# Reshaping a nanobody interface against a short-chain dehydrogenase/reductase

The starting design is a 121-residue nanobody (VHH) directed at a short-chain dehydrogenase/reductase (SDR). Every structure and every effect on binding described here is computed, not measured.

Target sequence, possibly only part of the protein: MEISMPEAHTIAIVTGGSRGLGRATVEALAQRGVSSLFTYHTNKSAADEVVKSVQHSGARAVALQLDTGDTHAFPAFADEVRRVLRV

Starting nanobody: EVQLVESGGGLVQPGGSLRLSCAASGSISNYFLQAWYRQAPGKGRELVAGILGDDMILYADSVKGRFTISRDNAKNTLYLQMNSLRPEDTAVYYCAFVKPRGGRGKLLEYWGQGTLVTVSS

Predicted starting complex, target first:
Amino acid sequence: MEISMPEAHTIAIVTGGSRGLGRATVEALAQRGVSSLFTYHTNKSAADEVVKSVQHSGARAVALQLDTGDTHAFPAFADEVRRVLRV
Amino acid sequence: EVQLVESGGGLVQPGGSLRLSCAASGSISNYFLQAWYRQAPGKGRELVAGILGDDMILYADSVKGRFTISRDNAKNTLYLQMNSLRPEDTAVYYCAFVKPRGGRGKLLEYWGQGTLVTVSS
């Protein structure tokens, strides 16, 4: 059980959250009341479905397009998002 | 490439209220984060309140119940209503708008110059 004192934003960051394991992760976090910011590549409609799916559990999700073929950029992008959200 | 100007700071007694405004030179609706940060002397800058995506609102634990973030898209303005102010709220308050920088995995951040809030008896 996580007892930590998250700041103003307990937001999970999930790369590739519009399908597959990423989507499953976003949806599982939502059932535990944890909101997520997730990335998707090109399929906005799949990302929108995840956002809508999460709303049924009372958590929220925000989709961000990360349109790059370089998956090595994902950890650095997540670090930048954590920095601005202080997650 | 938006320009942000904060206003509404000032000196107020503990328990008082202030309303901060952040006027933007263009549309504010294309940013995934629209937020207020603050920096007290000798400390790092911290997120105070933010609007993430369309309508997910975040607050620092230290301001929950006392501060309210809001926006008016027609006026391109972000607000922070600060009630029940305490000496520890003393800081320079900045607004910031953040969006991804095209598919490079980096962020574009636009910041105002800040407005000083001093809470002292």

Numbering runs sequentially along each chain and follows no antibody scheme. Residues belong to the nanobody unless labelled as the target's.

The nanobody covers a largely nonpolar surface of strands and a helix. In CDR1, F32 lies against target L37 and L64, and L33 against target V84 and L85. In CDR2, L52 meets target L37, V62 and L85, M56 and L58 flank target I11, and D55 forms a salt bridge with target R60. In CDR3, P100 touches target L64, L107 rests on the helix, and E109 pairs with target R83. Framework Y37 and L47 also reach the helix.

## Round 1: L52→K, D55→N, R104→T

With L52→K, D55→N and R104→T, predicted affinity falls sharply. The model cannot place this variant reliably. Lysine brings charge to the nonpolar patch at target L37, V62 and L85, and asparagine cannot keep the salt bridge to target R60. Either could matter, whereas R104 only grazes target A73.

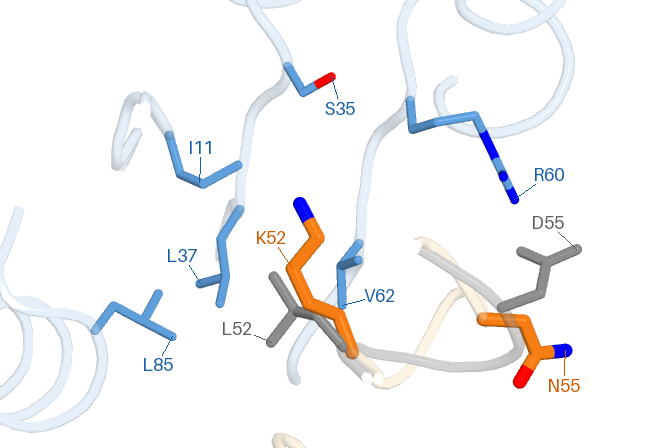
L52→K and D55→N are overlaid on the earlier pose near target L37, R60 and L85, with old side chains gray, new ones orange and target residues blue. The close-ups each come from a single predicted structure, whose polar contacts are dashed; some don't hold up in repeat predictions, and the text doesn't count them.

## Round 2: L33→I, M56→Y, L107→Y

The L33→I, M56→Y, L107→Y variant is dropped, with far weaker predicted binding. No dependable pose emerges. All three original side chains make close contacts, M56 with target I11, S35 and R60, and the leucines with the helix. Rigid rings or altered branching may fit these surfaces poorly.

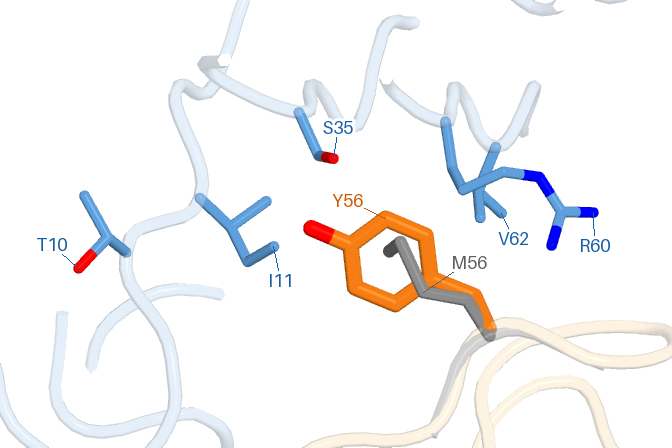
M56→Y is overlaid on the earlier pose near target I11, S35 and R60.

## Round 3: I57→L, L58→R

Carrying I57→L and L58→R, the variant is predicted to bind more strongly than the running best, and takes its place. Whereas I57 has no steady contact, L57 touches target E7 and makes backbone hydrogen bonds with target P6 and A8. R58 gives up leucine's contact with target H9, keeps target I11 and hydrogen-bonds to the backbone of target L85. Arginine suits such a spot, having a nonpolar stem and a polar tip.

Y59 and K64 also engage target E7, the latter through a salt bridge, although F32, L52 and M56 each lose a contact. The two replacements share the credit.

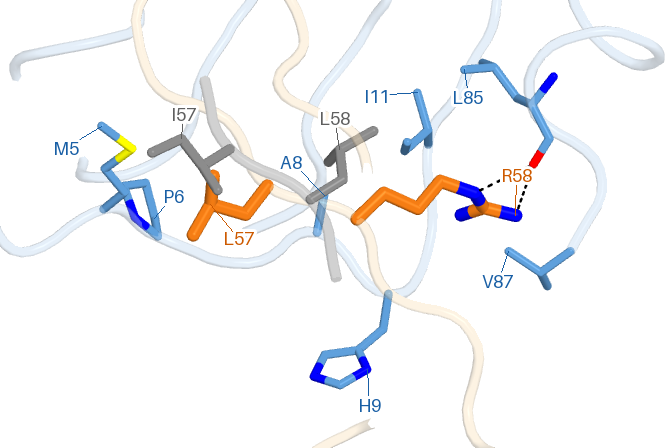
L58→R and I57→L are shown with target P6, A8, I11 and L85.

## Round 4: L57→F, L107→Y

As a result of L57→F and L107→Y, modelled affinity drops steeply. The variant's placement is uncertain. Phenylalanine may disturb the backbone pairing at 57, and tyrosine may crowd leucine's site among target F77, E80 and V84. L107→Y also features in round 2, but is not isolated in either.

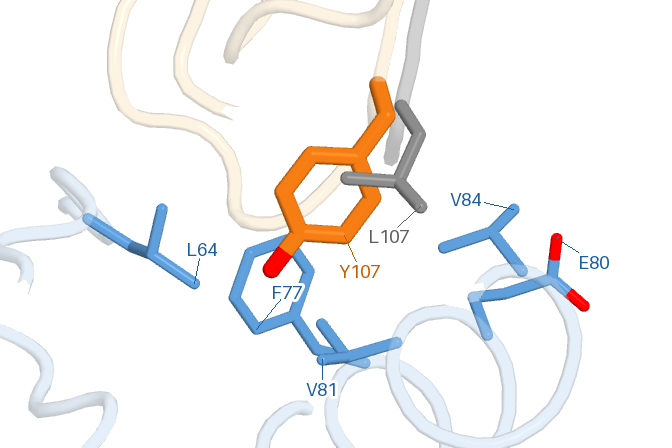
L107→Y is overlaid on the earlier pose beside target F77, E80 and V84.

## Round 5: L57→I, P100→L

Introducing L57→I and P100→L greatly lowers predicted affinity. The model settles on no clear arrangement. Isoleucine restores the residue that lacked steady contact at 57, while leucine removes the proline ring beside target L64, possibly loosening CDR3.

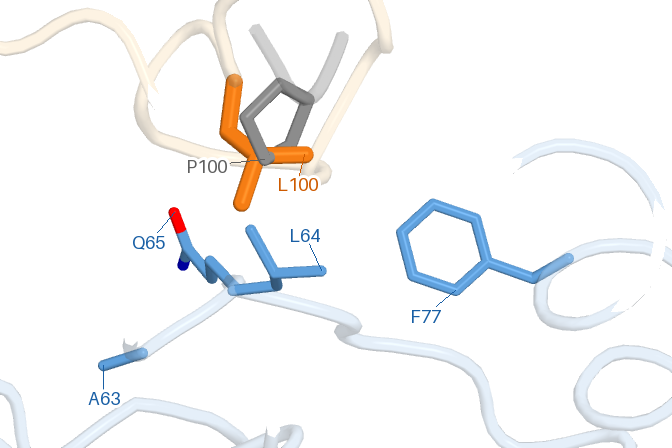
P100→L is overlaid on the earlier pose near target L64 and F77.

## Round 6: L52→A, Y59→T, L107→V

With L52→A, Y59→T and L107→V, expected affinity decreases greatly. No trustworthy pose results. Each replacement shortens a contacting side chain: L52 at target L37 and L85, Y59 at target E7, and L107 on the helix. The smaller residues plausibly leave gaps.

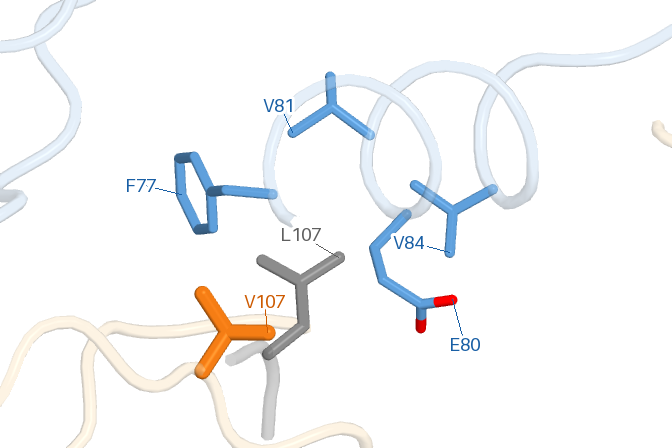
L107→V is overlaid on the earlier pose beside target F77, E80 and V84.

## Round 7: D55→W, P100→A

The D55→W, P100→A variant is set aside, as its predicted binding is weaker. Tryptophan spreads over target M5, R60 and A61 but forfeits the salt bridge. Alanine leaves target L64 and only brushes target Q65. F32 regains target L37 as L52 loses it. The added aromatic surface apparently does not repay these losses.

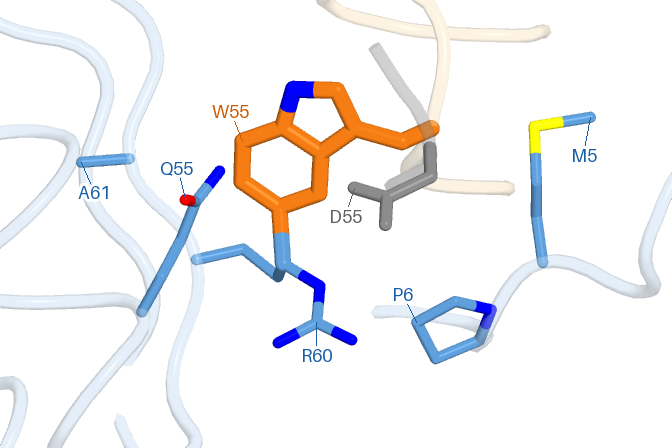
D55→W is shown with target M5, R60 and A61.

## Round 8: L52→I, G102→P, R104→S

With L52→I, G102→P and R104→S, the variant is expected to bind more strongly than the running best, and all three are carried forward. I52 keeps leucine's partners, target L37 and L85, while P102 and S104 only skim the loop around target D67. F32 recovers target L37, P100 gains target F77, and the backbone of G103 changes how it hydrogen-bonds to target D67. Proline may steady CDR3, but no replacement can be credited alone.

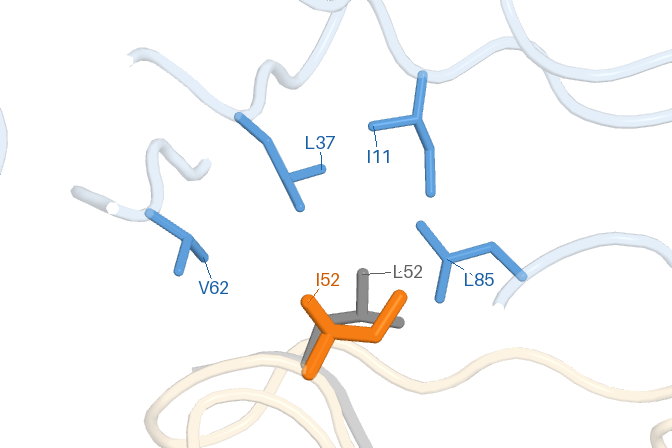
L52→I is shown among target I11, L37, V62 and L85.

## Round 9: F32→V, S104→R, E109→Q

Following F32→V, S104→R and E109→Q, computed affinity falls markedly. Valine keeps target L64 but no longer reaches target L37. Glutamine ends the like-charge pairing with target E80, but also the salt bridge to target R83. R104 remains peripheral, and L47 loses target L85 and V87. New hydrogen bonds to target R86 seem not to compensate.

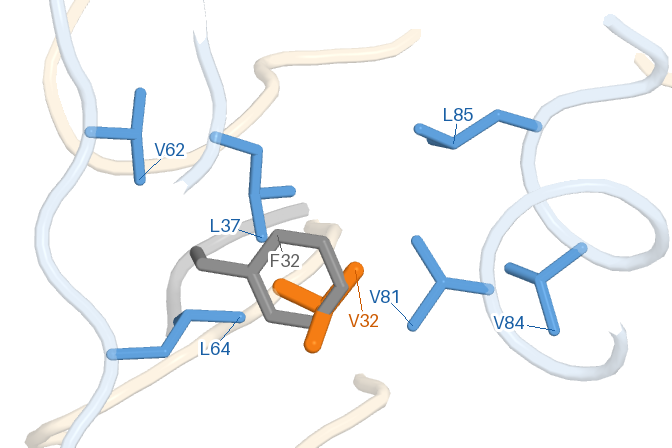
F32→V is shown with target L37, V62 and L64.

## Round 10: R58→I, P102→A

Introducing R58→I and P102→A lowers predicted affinity. Arginine lies along target I11 and V87 and bonds to the backbone of target L85; isoleucine cannot make that bond and has only glancing contacts. A102, like proline, hardly meets target D67, and F32 loses target L37. The contacts point toward position 58, though a looser CDR3 could contribute.

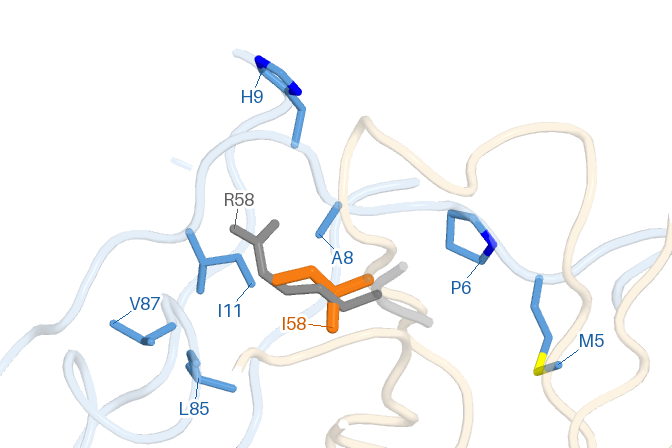
R58→I is shown with target I11, L85 and V87.

## Round 11: P102→W, S104→H, G105→D

With P102→W, S104→H and G105→D, modelled affinity decreases sharply. The binding mode is unresolved. The original residues only skirt the target, so lost contacts explain little. Added bulk, or a negative charge near target D67, may unsettle the loop.

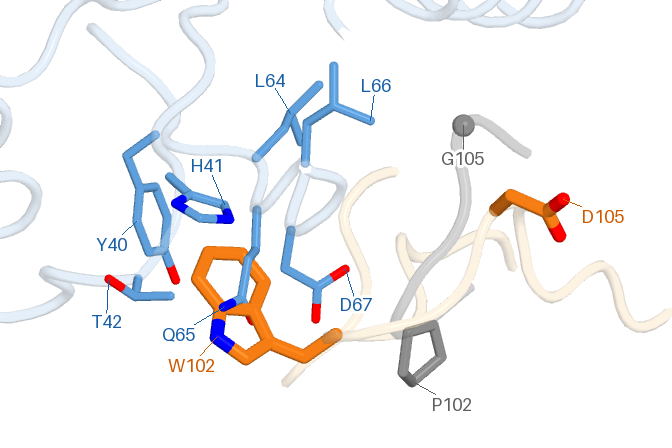
P102→W and G105→D are overlaid on the earlier pose near target L64, L66 and D67.

## Round 12: F32→Y, G53→L, P100→S

The F32→Y, G53→L, P100→S variant is discarded, with much weaker predicted binding. It cannot be positioned with confidence. Hydroxyl groups arrive at two nonpolar sites, F32's on target L37 and L64 and P100's on target L64 and F77. Leucine may also lack room where G53 approaches target V62.

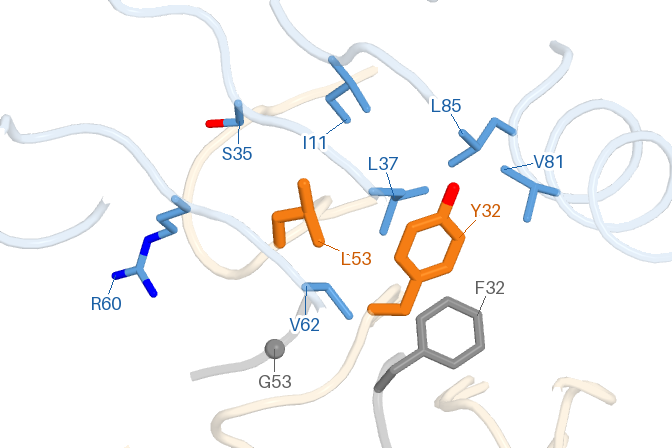
F32→Y and G53→L are shown with target L37, R60 and V62.

## Round 13: F32→I, R58→P

Bearing F32→I and R58→P, the variant is predicted to bind far less strongly than the running best. Its pose is unreliable. Isoleucine offers less surface to target L37 and L64. Proline cannot reproduce arginine's bond to target L85 and may distort the CDR2 backbone.

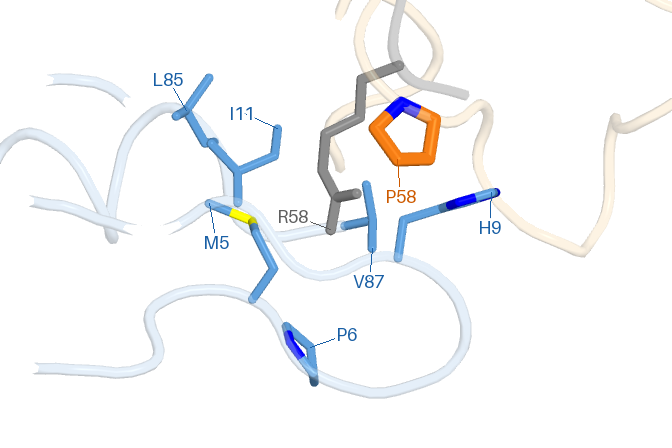
R58→P is overlaid on the earlier pose near target I11, L85 and V87.

## Round 14: F32→S, G105→Q

As a result of F32→S and G105→Q, expected affinity falls a long way. The nanobody adopts a different pose, with S32 against target L64 and F77, away from target L37, and Q105 against target H72. Removing the aromatic ring may release an anchor, although glutamine could also drive the shift.

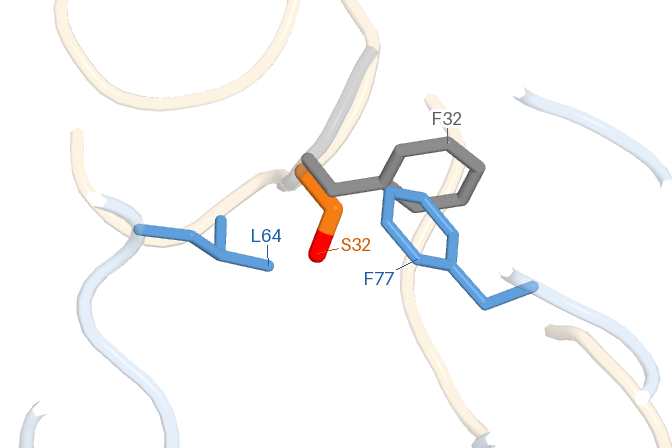
F32→S is shown near target L64 and F77, with the old binder overlaid on the new pose.

## Round 15: P102→K, E109→Y

Introducing P102→K and E109→Y greatly reduces predicted affinity. Tyrosine hydrogen-bonds to target E80 and touches target V84, but gives up the salt bridge to target R83. L33 and L107 both lose target V84, as though displaced, and F32 loses target L37. K102 stays marginal at target D67.

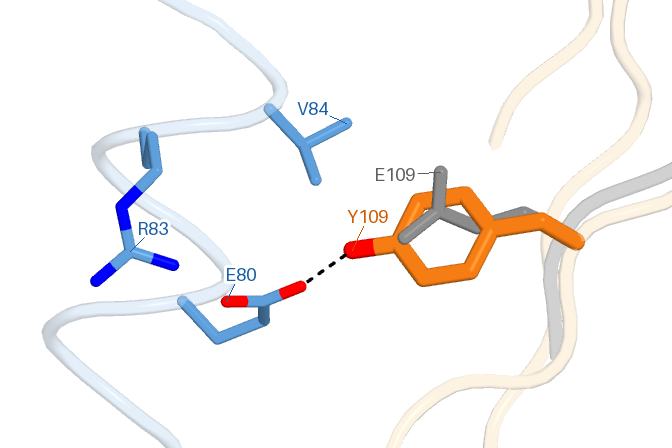
E109→Y is shown with target E80, R83 and V84.

## Round 16: I52→R, E109→Y

With I52→R and E109→Y, computed affinity drops steeply. No convincing complex is modelled. Arginine, like lysine in round 1, brings charge to target L37 and L85, where burial is probably costly. Tyrosine again removes the acidic partner of target R83, so the causes cannot be separated.

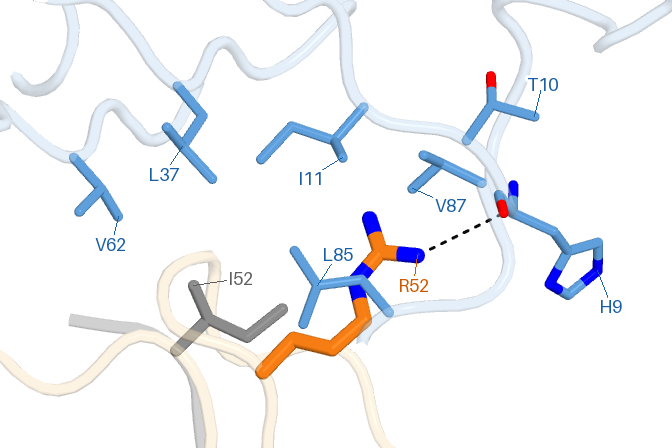
I52→R is shown among target I11, L37, V62 and L85.

## Round 17: D55→V, M56→F, R58→K

The D55→V, M56→F, R58→K variant is dropped, with far weaker predicted binding. V55 touches target R60 and V62 without a salt bridge, and F56 adds target A8 and V62 to methionine's partners. K58 keeps target V87 but loses target I11 and the bond to target L85, while G103 loses its bond to target D67. Broader nonpolar contact seems a poor substitute for these polar links.

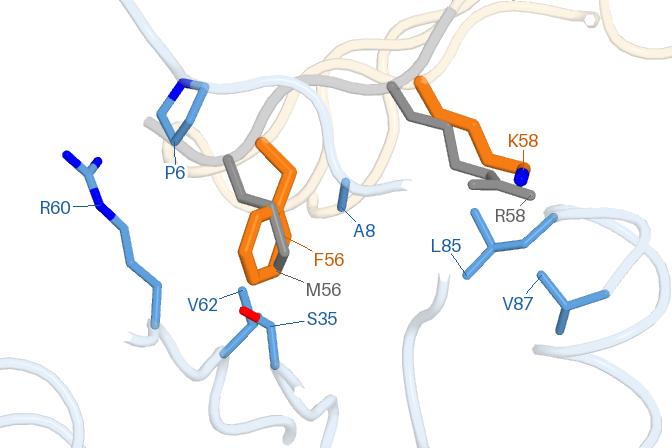
M56→F and R58→K are shown with target S35, R60, V62, L85 and V87.

## The resulting design

The overall best is the round 8 design, which carries L52→I, I57→L, L58→R, G102→P and R104→S. Its interface is modelled with confidence, and its predicted binding is far stronger than the starting design's.

Final nanobody: EVQLVESGGGLVQPGGSLRLSCAASGSISNYFLQAWYRQAPGKGRELVAGIIGDDMLRYADSVKGRFTISRDNAKNTLYLQMNSLRPEDTAVYYCAFVKPRPGSGKLLEYWGQGTLVTVSS

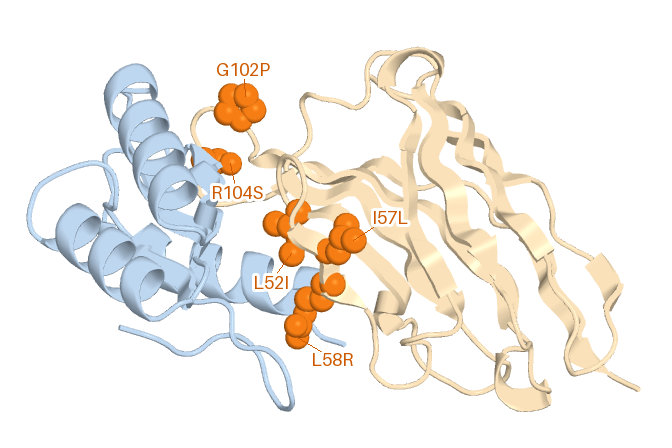
The whole final complex is shown with the target pale blue, the nanobody pale orange and side chains that differ from the start as orange spheres.

## What this target wants

Because every round combines replacements, preferences at single positions are inferences. The predictions favor a close-fitting nonpolar center: phenylalanine at 32 over target L37 and L64, a branched aliphatic residue at 52 against target L37 and L85, and proline at 100 beside target L64 and F77. Leucines at 33, 47 and 107 cover the helix, and M56 covers target I11.

Around this center they favor specific polar links: acidic residues at 55 and 109 for target R60 and R83, arginine at 58 for the backbone of target L85, and the backbone of G103 for target D67. L57, P102 and S104 accompany the predicted gains, though their individual roles are unclear.

The predictions disfavor charge at 52, shrinking the central side chains, crowding the CDR3 tip, and trading salt bridges for extra nonpolar surface.